The target is a nuclear transport factor 2 family protein from Alteromonadales. Its site combines a helical stretch with neighboring strands and loops, where hydrophobic side chains lie among charged ones, several of them lysines.

Target sequence: MALSLSKRLPIYSFTLLFATALSFPSLANENNKPNSVWDVIEAFKHSIQEKDEALFLSLFLTQNVSWVGVISDKTLSDLEKKDKKFAEQPKVMNSTPQEFIKGIVNSNQENKETFKNVKITSDKEVASVSFDYEFFKDGKLTNHGQEHWQLINTRSGWKINAVNFSFTLAL

The starting design is a helical minibinder of 63 residues: MDENEEFWKAIASLYIKVLRKRFGIKPPKKGKEKKAVKKAAKLIMKMSLQDKMDIIQEVLKDE

Folding the sequences together gives this model.
Amino acid sequence: MALSLSKRLPIYSFTLLFATALSFPSLANENNKPNSVWDVIEAFKHSIQEKDEALFLSLFLTQNVSWVGVISDKTLSDLEKKDKKFAEQPKVMNSTPQEFIKGIVNSNQENKETFKNVKITSDKEVASVSFDYEFFKDGKLTNHGQEHWQLINTRSGWKINAVNFSFTLAL
Amino acid sequence: MDENEEFWKAIASLYIKVLRKRFGIKPPKKGKEKKAVKKAAKLIMKMSLQDKMDIIQEVLKDE
């Protein structure tokens, strides 16, 4: 008859999980209100990474605000090397925040957008934001460019009312 | 409007060739390619902008 001492290992694991769960309840209380334009910026990045459709769409005045992509001359030039017809093509691609986030949510890939050189111009009622962005899928750069937002301060906080962005496809 | 249709037909033409190479599919006989390209372009135009970018990237990476 051999008695095992293995019964003691589960106890310390349970205690550690219990302590860590109690240590992290406060995140939701102060950062869930988009009381600043920076809160909108952080929620935008967070919702893309977490595929949180409801949070993402809540950042916009409506689900169908202006969302305009402009293909870069660099990417058009690269396409032109494949087919001369691209020299004659328009550069503008319209979409919506709803179409964007639905594509993210339906993807099996990890998605991440990073921002650099963020500039905010605002008074208490309206704001504009610009930044240089990079977009990654499964850690690989897919596109980059510059993005511009127009925002308004509503009774529910700051909301994005228009998005323009340029994009260059990474090769 | 369909002003972007010619753009997406040009993309679709290149993308169909990428897919045929990848899966070993023979090109169609003369006269059927234009119809296949138009159909593919309409499908691509219904995709999200991010999926459209993925298609353009695949076209650009193909040698």
């Amino acid at each position: 008859m051999a008695l095992s001492l293995s019964k003691r290992l589960p106890i310390y694991s349970f205690t550690l999980l219990f302590a860590t769960a109690l240590s992290f309840p406060s995140l939701a209380n102060e950062n869930n209100k988009p009381n600043s334009v920076w809160d909108v910026i952080e929620a935008f990045k967070h919702s893309i990474q977490e595929k949180d459709e409801a949070l993402f769409l809540s950042l916009f005045l409506t689900q169908n605000v202006s969302w305009v992509g402009v293909i870069s001359d660099k990417t058009l030039s690269d396409l032109e090397k494949k087919d001369k017809k691209f020299a004659e093509q328009p550069k503008v691609m319209n979409s919506t925040p709803q179409e964007f986030i639905k594509g993210i949510v339906n993807s099996n890939q990890e998605n991440k957008e990073t921002f650099k050189n963020v500039k905010i111009t605002s008074d208490k009622e309206v704001a504009s934001v610009s930044f240089d962005y990079e977009f990654f899928k499964d850690g690989k750069l897919t596109n980059h460019g510059q993005e511009h937002w127009q925002l308004i301060n509503t009774r529910s906080g700051w909301k994005i009312n228009a998005v323009n962005f340029s994009f260059t496809l990474a090769l | 409007m369909d002003e972007n249709e010619e753009f997406w037909k040009a993309i679709a033409s290149l993308y169909i060739k990428v897919l045929r190479k990848r899966f070993g599919i023979k090109p169609p006989k003369k006269g059927k390619e234009k119809k296949a390209v138009k159909k593919a372009a309409k499908l691509i135009m219904k995709m999200s902008l991010q999926d459209k970018m993925d298609i353009i990237q695949e076209v650009l990476k193909d040698e």

The binder's first helix lies against target L79, F86, Q89 and M93. Its third helix reaches from target F135 and K137 across F167, L169 and L171 to L79. All structures and binding effects here come from computation, not from experiment. Each variant is made from the best design so far, and its replacements are carried forward only if it ranks higher.

What happens with A10->I and Q57->R, when A10 in the first helix touches target F86 and Q57 in the third hydrogen-bonds to the backbone of target A170?

Predicted affinity increases, and both replacements are carried forward. I10 reaches target D83, K85 and Q89 as well as F86. R57 keeps the A170 bond, adds one to the backbone of target T142 and lies against T142 and L169, despite the like charge of target K140 nearby. Both longer side chains cover more of the site, so either could account for the gain.

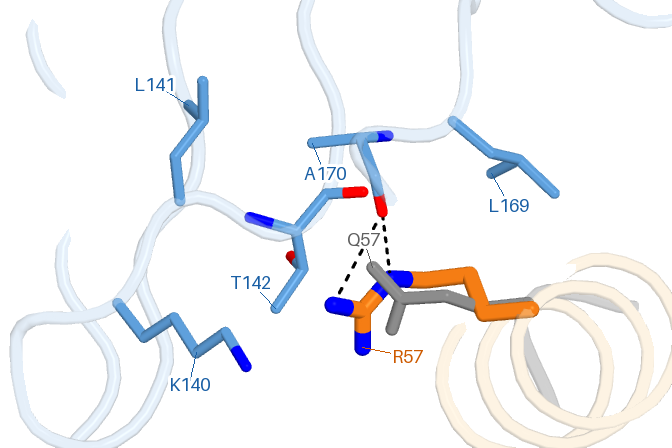
Q57->R beside target K140, T142, L169 and A170, with the old side chain gray, the new one orange and target residues blue. In every panel, a dashed line is a polar contact in that particular model; the text goes by what most predictions agree on, which may be fewer bonds.

In the first helix, E6 touches target Q89, and I10 meets target D83, K85, F86 and Q89. How do E6->R and I10->V fare?

They bring a large predicted loss. R6 forms a salt bridge with target E88, but the shorter V10 misses D83 and Q89, and binder N4 loses its hydrogen bond to the backbone of target V92. The new charge pair apparently cannot offset those losses.

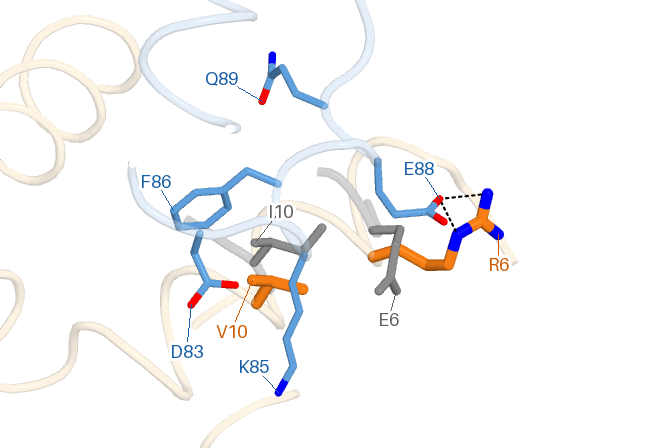
I10->V and E6->R with target D83, K85, F86, E88 and Q89.

What about E6->L, at that same contact with target Q89, together with D62->N, at a loop residue whose backbone hydrogen-bonds to target K82?

This variant ranks far lower. Neither new residue holds a steady contact, and the binder shifts, separating its F7 from target I71 and L79. Removing negative charge near a lysine-rich stretch of the target may contribute, though the two effects cannot be separated.

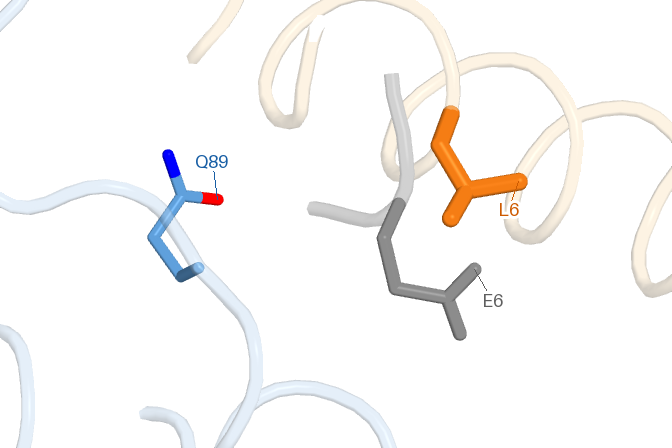
E6->L beside target Q89.

In the third helix, I56 rests against target L79 and L169, and L60 against target D78, L79 and L171. What comes of I56->L and L60->I?

Predicted affinity is about unchanged, and the pair is not kept. I60 meets the same partners, while L56 retains L169 but not L79. Both positions seem to accept a differently branched hydrophobic side chain of the same size.

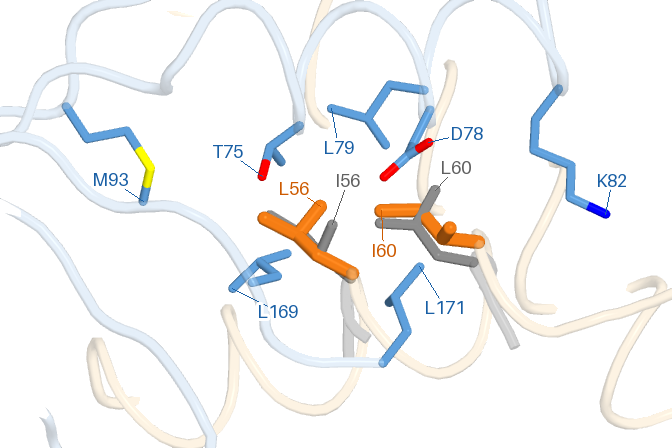
L60->I and I56->L among target D78, L79, L169 and L171.

What do E3->G and I56->P do, given that the loop residue E3 hydrogen-bonds to target N94 and I56 touches target L79 and L169?

The predicted effect is negative. G3 has no stable partner, P56 trades L169 for target F86, and the binder settles differently. Proline lacks the backbone hydrogen that a helix uses for bonding, so distortion of the third helix is a plausible cause.

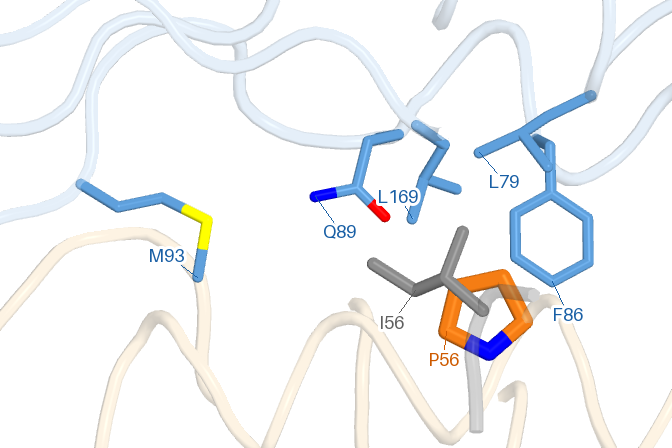
I56->P with target L79, F86 and L169.

Binder E6 touches target Q89, and D54 in the third helix forms a salt bridge with target K137. Where do E6->S and D54->T leave the design?

It ranks lower. S6 hydrogen-bonds to Q89, but the neutral T54 only grazes K137, and binder Q50 also loses hold of that lysine. The missing charge pair is a likely reason, although serine may share the responsibility.

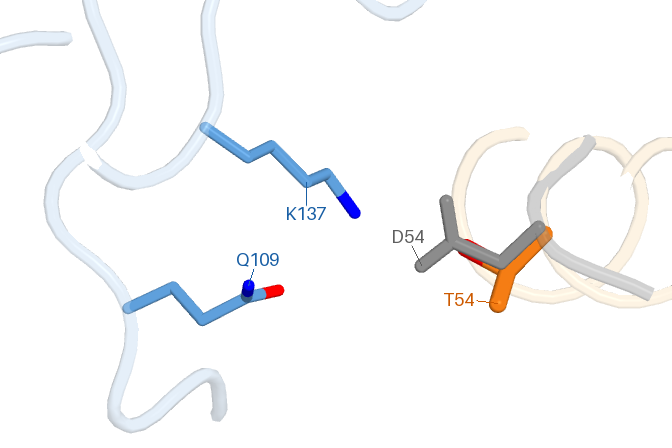
D54->T near target Q109 and K137.

F7 in the first helix nestles among target I71, L79, F86, Q89 and M93, while the backbone of D62 bonds to target K82. What follows from F7->Y and D62->E?

Predicted affinity decreases. E62 preserves the K82 bond, but Y7 loses I71, L79 and a backbone hydrogen bond to Q89. Tyrosine's hydroxyl is probably a poor fit for this largely hydrophobic recess.

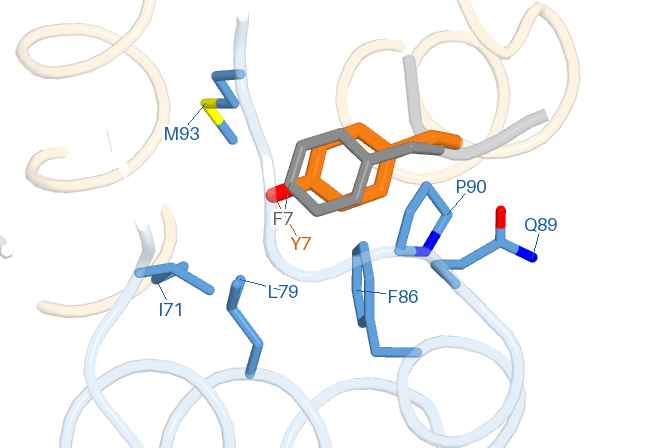
F7->Y among target I71, L79, F86, Q89 and M93.

How does the design respond to L60->R and D62->N, where L60 touches target D78, L79 and L171 and D62 bonds to target K82?

The predicted loss is large. R60 still reaches L79 and L171 but puts its positive charge close to K82, N62 makes no lasting contact, and the binder moves. Repulsion may matter, but D62->N also appeared in an earlier large loss, so arginine cannot take all the blame.

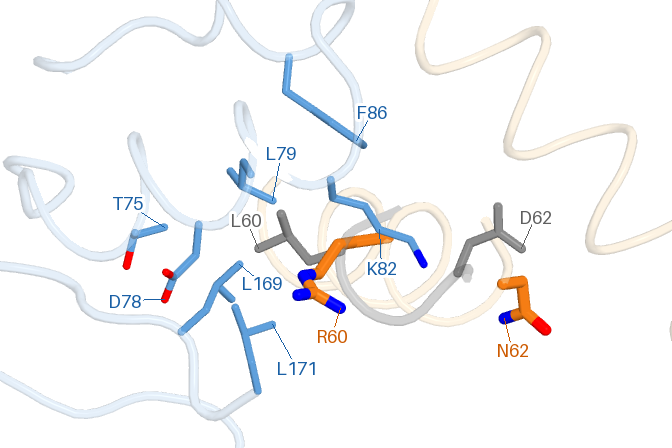
L60->R and D62->N with target D78, L79, K82 and L171.

I11 in the first helix leans on target F86, and L60 on target D78, L79 and L171. What is the effect of I11->G with L60->A?

The predicted effect is strongly negative. The binder can no longer be placed reliably on the target, so there are no new contacts to describe. Stripping hydrophobic bulk from both contacting helices probably removes too much support, and glycine may also loosen the first helix.

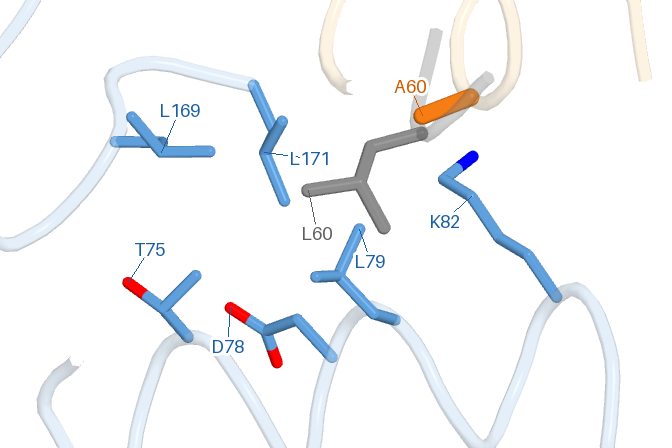
L60->A with target D78, L79, L169 and L171.

What about E3->R and K61->R, when E3 bonds to target N94 and K61, at the end of the third helix, touches target L171 near K140?

The ranking is about level, and neither is kept. R3 gives up N94, while R61 stays against L171. This suggests that the N94 bond is dispensable and that either long, basic side chain serves at position 61.

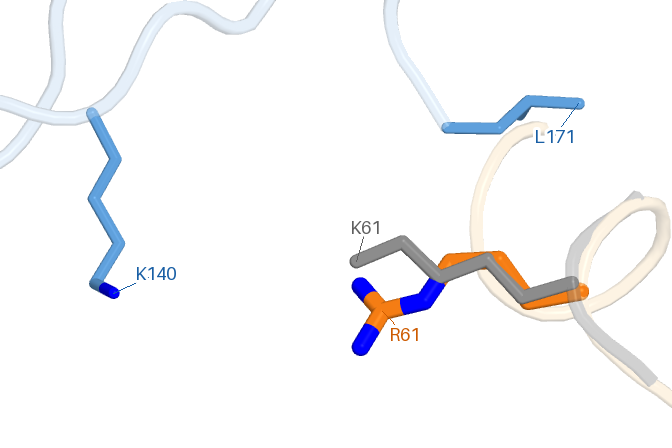
K61->R beside target K140 and L171.

R57 hydrogen-bonds to the backbone of target T142 and A170, while the binder's terminal E63 just brushes target K82. How do R57->F and E63->L compare with them?

Predicted affinity decreases sharply. F57 finds target L171 and L63 finds target F86, but phenylalanine's side chain cannot make arginine's hydrogen bonds. Exposed target backbone here seems to favor a polar donor over more hydrophobic surface, though L63 may contribute to the loss.

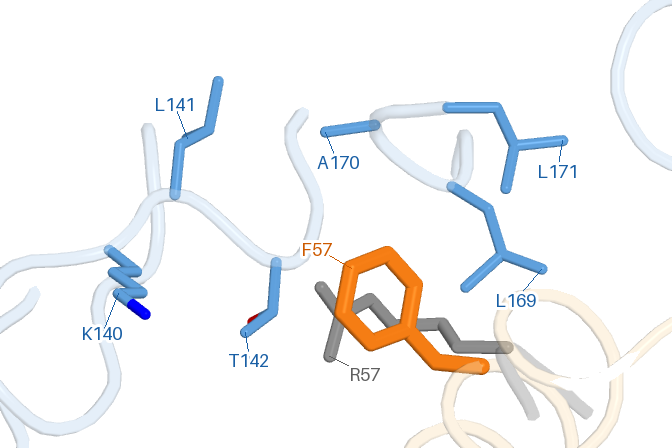
R57->F with target T142, L169, A170 and L171.

What happens in the first helix with K9->L and I11->A, where K9 has no steady partner on the target and I11 touches target F86?

The variant ranks much lower. L9 stays out of the interface and A11 still meets F86, but binder N4, E6 and F7 lose target V92, Q89 and I71, respectively. Bulk at position 11 may help seat the helix, although losing K9 could matter too.

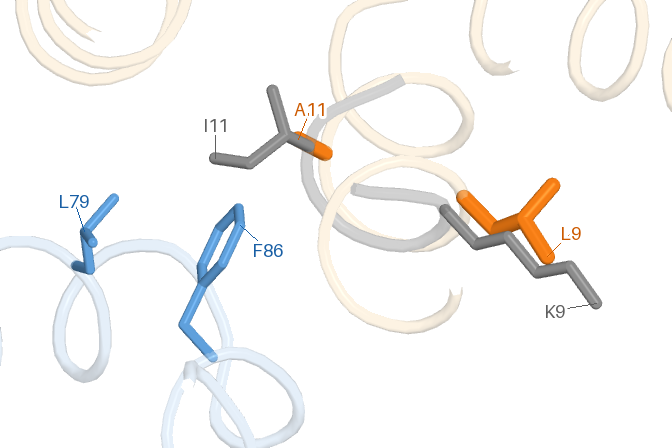
I11->A and K9->L with target L79 and F86.

Near the binder's N-terminus, E3 bonds to target N94 and E6 rests on target Q89. What comes of E3->P and E6->G?

The result is a predicted gain, and this becomes the best design so far. P3 only skims target P90, as G6 does Q89. Elsewhere, binder Q50 gains a hydrogen bond to target N143 and L60 reaches target L169, while L49 loses target F165. The replaced residues' own contacts do not explain the gain; they may let the rest of the binder settle more favorably.

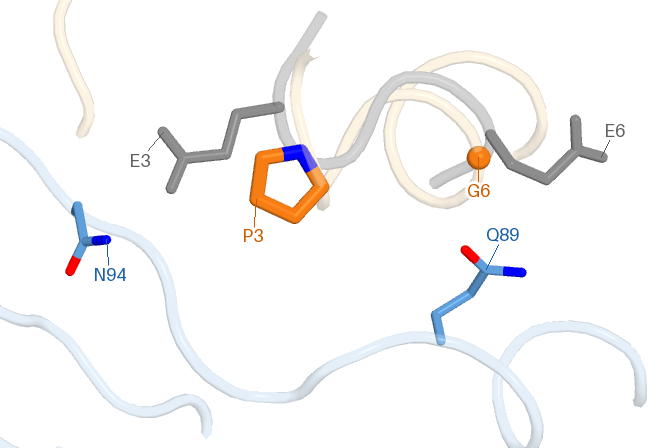
E3->P and E6->G with target Q89 and N94.

Neither K26, in a binder loop, nor E33, in the second helix, is in steady contact with the target. What do K26->P and E33->R do?

Their predicted effect is strongly negative. Both remain outside the interface, yet binder N4 loses its bond to target V92, F7 loses target I71, and Y15 comes against target K82 and F86. The cause is presumably indirect, perhaps a proline-constrained loop that repositions the first helix.

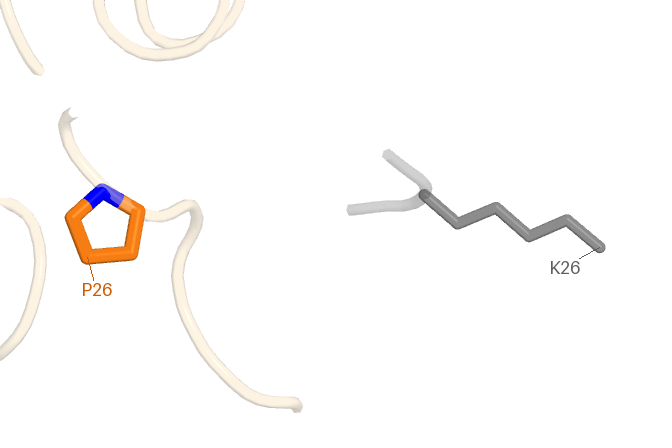
K26->P with the old binder laid onto the new pose and no target residue near enough to draw.

How do F7->M and D62->E fare, with F7 in the recess lined by target I71, L79 and M93, and D62 bonded to target K82?

They give a predicted loss. E62 keeps the backbone bond, and M7 holds target F86, Q89 and M93 but misses I71 and L79, as tyrosine did. Phenylalanine appears to fill the recess best, with the caveat that both alternatives came with D62->E.

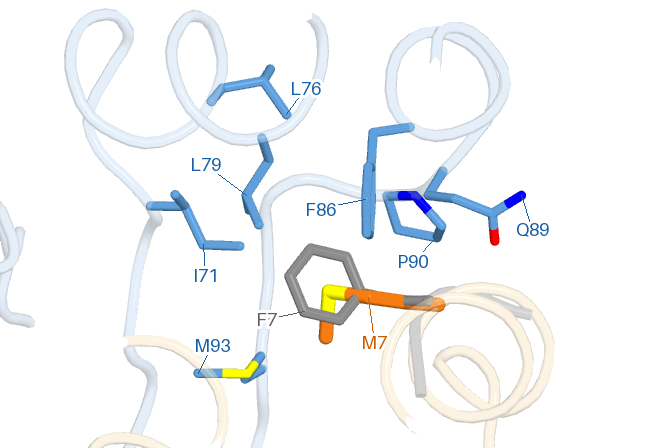
F7->M among target I71, L79, F86, Q89 and M93.

I16 in the first helix has no regular target contact, whereas I56 touches target L79 and L169. What follows from I16->L and I56->M?

Predicted affinity stays about the same, so neither is carried forward. L16 remains away from the target, and M56 keeps L169 while exchanging L79 for target F167. One hydrophobic contact seems to stand in for another.

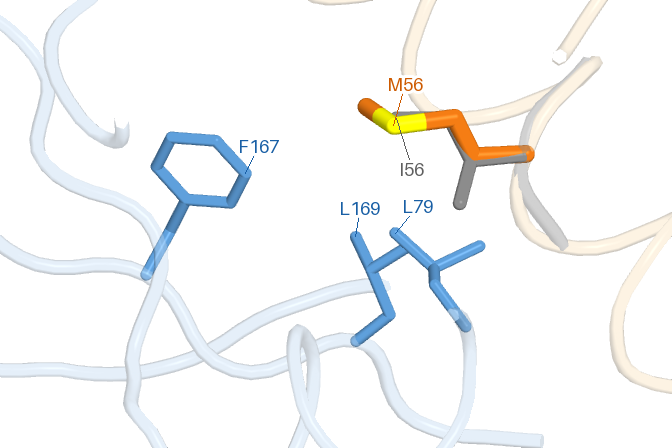
I56->M with target L79, F167 and L169.

What about S48->D and L60->A, when S48, in the loop before the third helix, touches target E99 and L60 spans target D78, L79, L169 and L171?

Predicted affinity decreases greatly. D48 meets target G103 instead of E99, and A60 retains only L171. Alanine probably leaves the leucine patch poorly covered, in line with the earlier loss involving L60->A, and aspartate may also be unwelcome near the acidic E99.

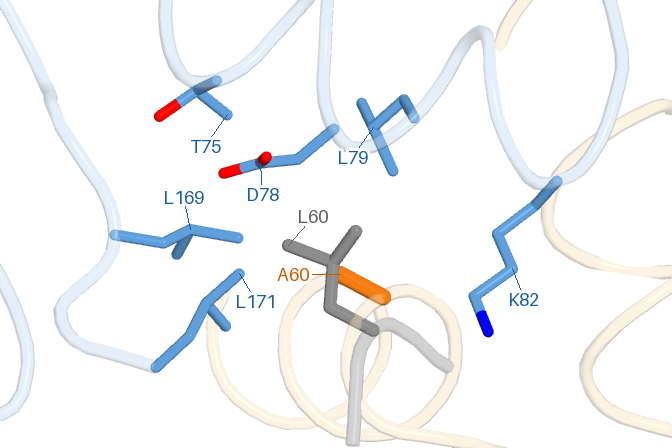
L60->A beside target D78, L79, L169 and L171.

Where does the design rank with F23->A, at a first-helix residue with no steady target contact, and I56->M, at the contact with target L79 and L169?

It ranks about even, and the pair is not adopted. A23 has no stable target partner either, and M56 again meets target F167 and L169. The modelled interface apparently does not depend on a large ring at position 23.

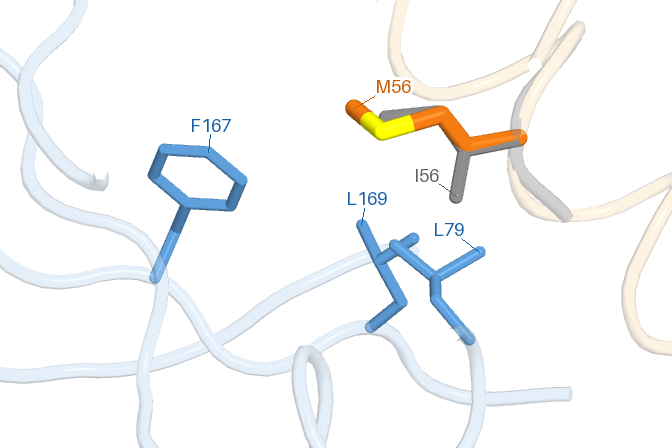
I56->M near target L79, F167 and L169.

With I11 against target F86 and I56 against target L79 and L169, what is the effect of I11->V and I56->M?

The predicted effect is roughly neutral, and the best design so far stands. V11 still touches F86, and M56 touches L169. Valine may preserve enough branched bulk at position 11, in contrast to the glycine and alanine of earlier variants.

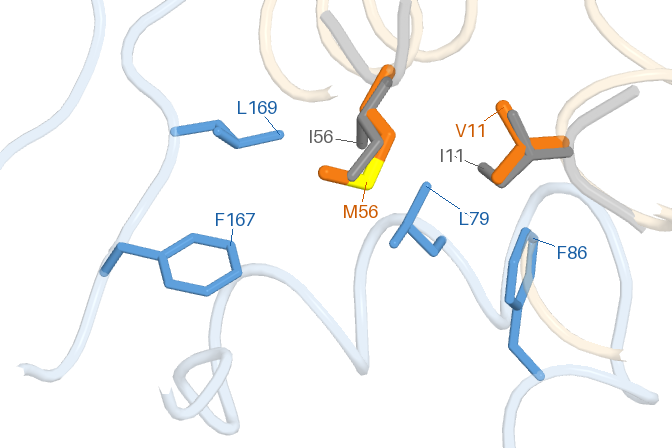
I56->M and I11->V with target L79, F86, F167 and L169.

Which design is best overall? It is the one carrying E3->P, E6->G, A10->I and Q57->R, which ranks far higher than the start and has a confidently predicted interface.

Final sequence: MDPNEGFWKIIASLYIKVLRKRFGIKPPKKGKEKKAVKKAAKLIMKMSLQDKMDIIREVLKDE

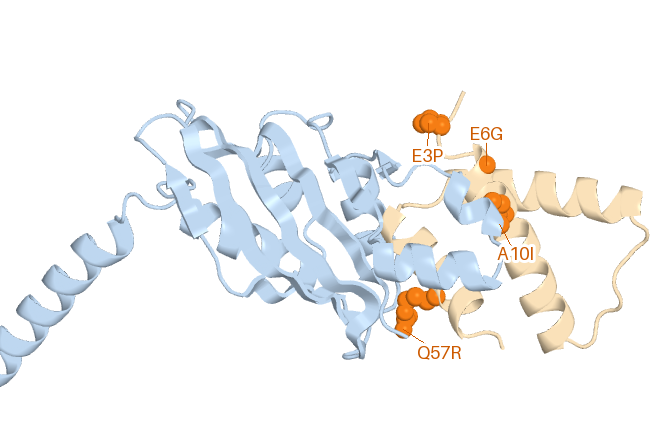
The whole final complex, with the target pale blue, the binder pale orange and the side chains that differ from the start as orange spheres.

What does this target want from a binder? Replacements came in pairs, so preferences at single positions are inferences. In the first helix, the predictions favor phenylalanine at 7 to reach target I71 and L79, isoleucine at 10 around target F86, and isoleucine or valine at 11. Proline at 3 and glycine at 6 are favored together.

In the third helix, they favor leucine or isoleucine at 60 and a medium-sized hydrophobic residue at 56, covering the target's leucines alongside the unchanged M53. Polar anchors flank this patch: an acid at 54 for target K137, glutamine at 50 for target K137 and N143, and arginine at 57 for the backbone of target A170.

The predictions argue against very small side chains at 11 or 60, positive charge at 60 beside target K82, asparagine at 62, phenylalanine at 57, and proline at 26 or 56. They also favor preserving the hydrogen bond from binder N4 to target V92, whose loss repeatedly accompanies a lower rank even when new contacts appear elsewhere.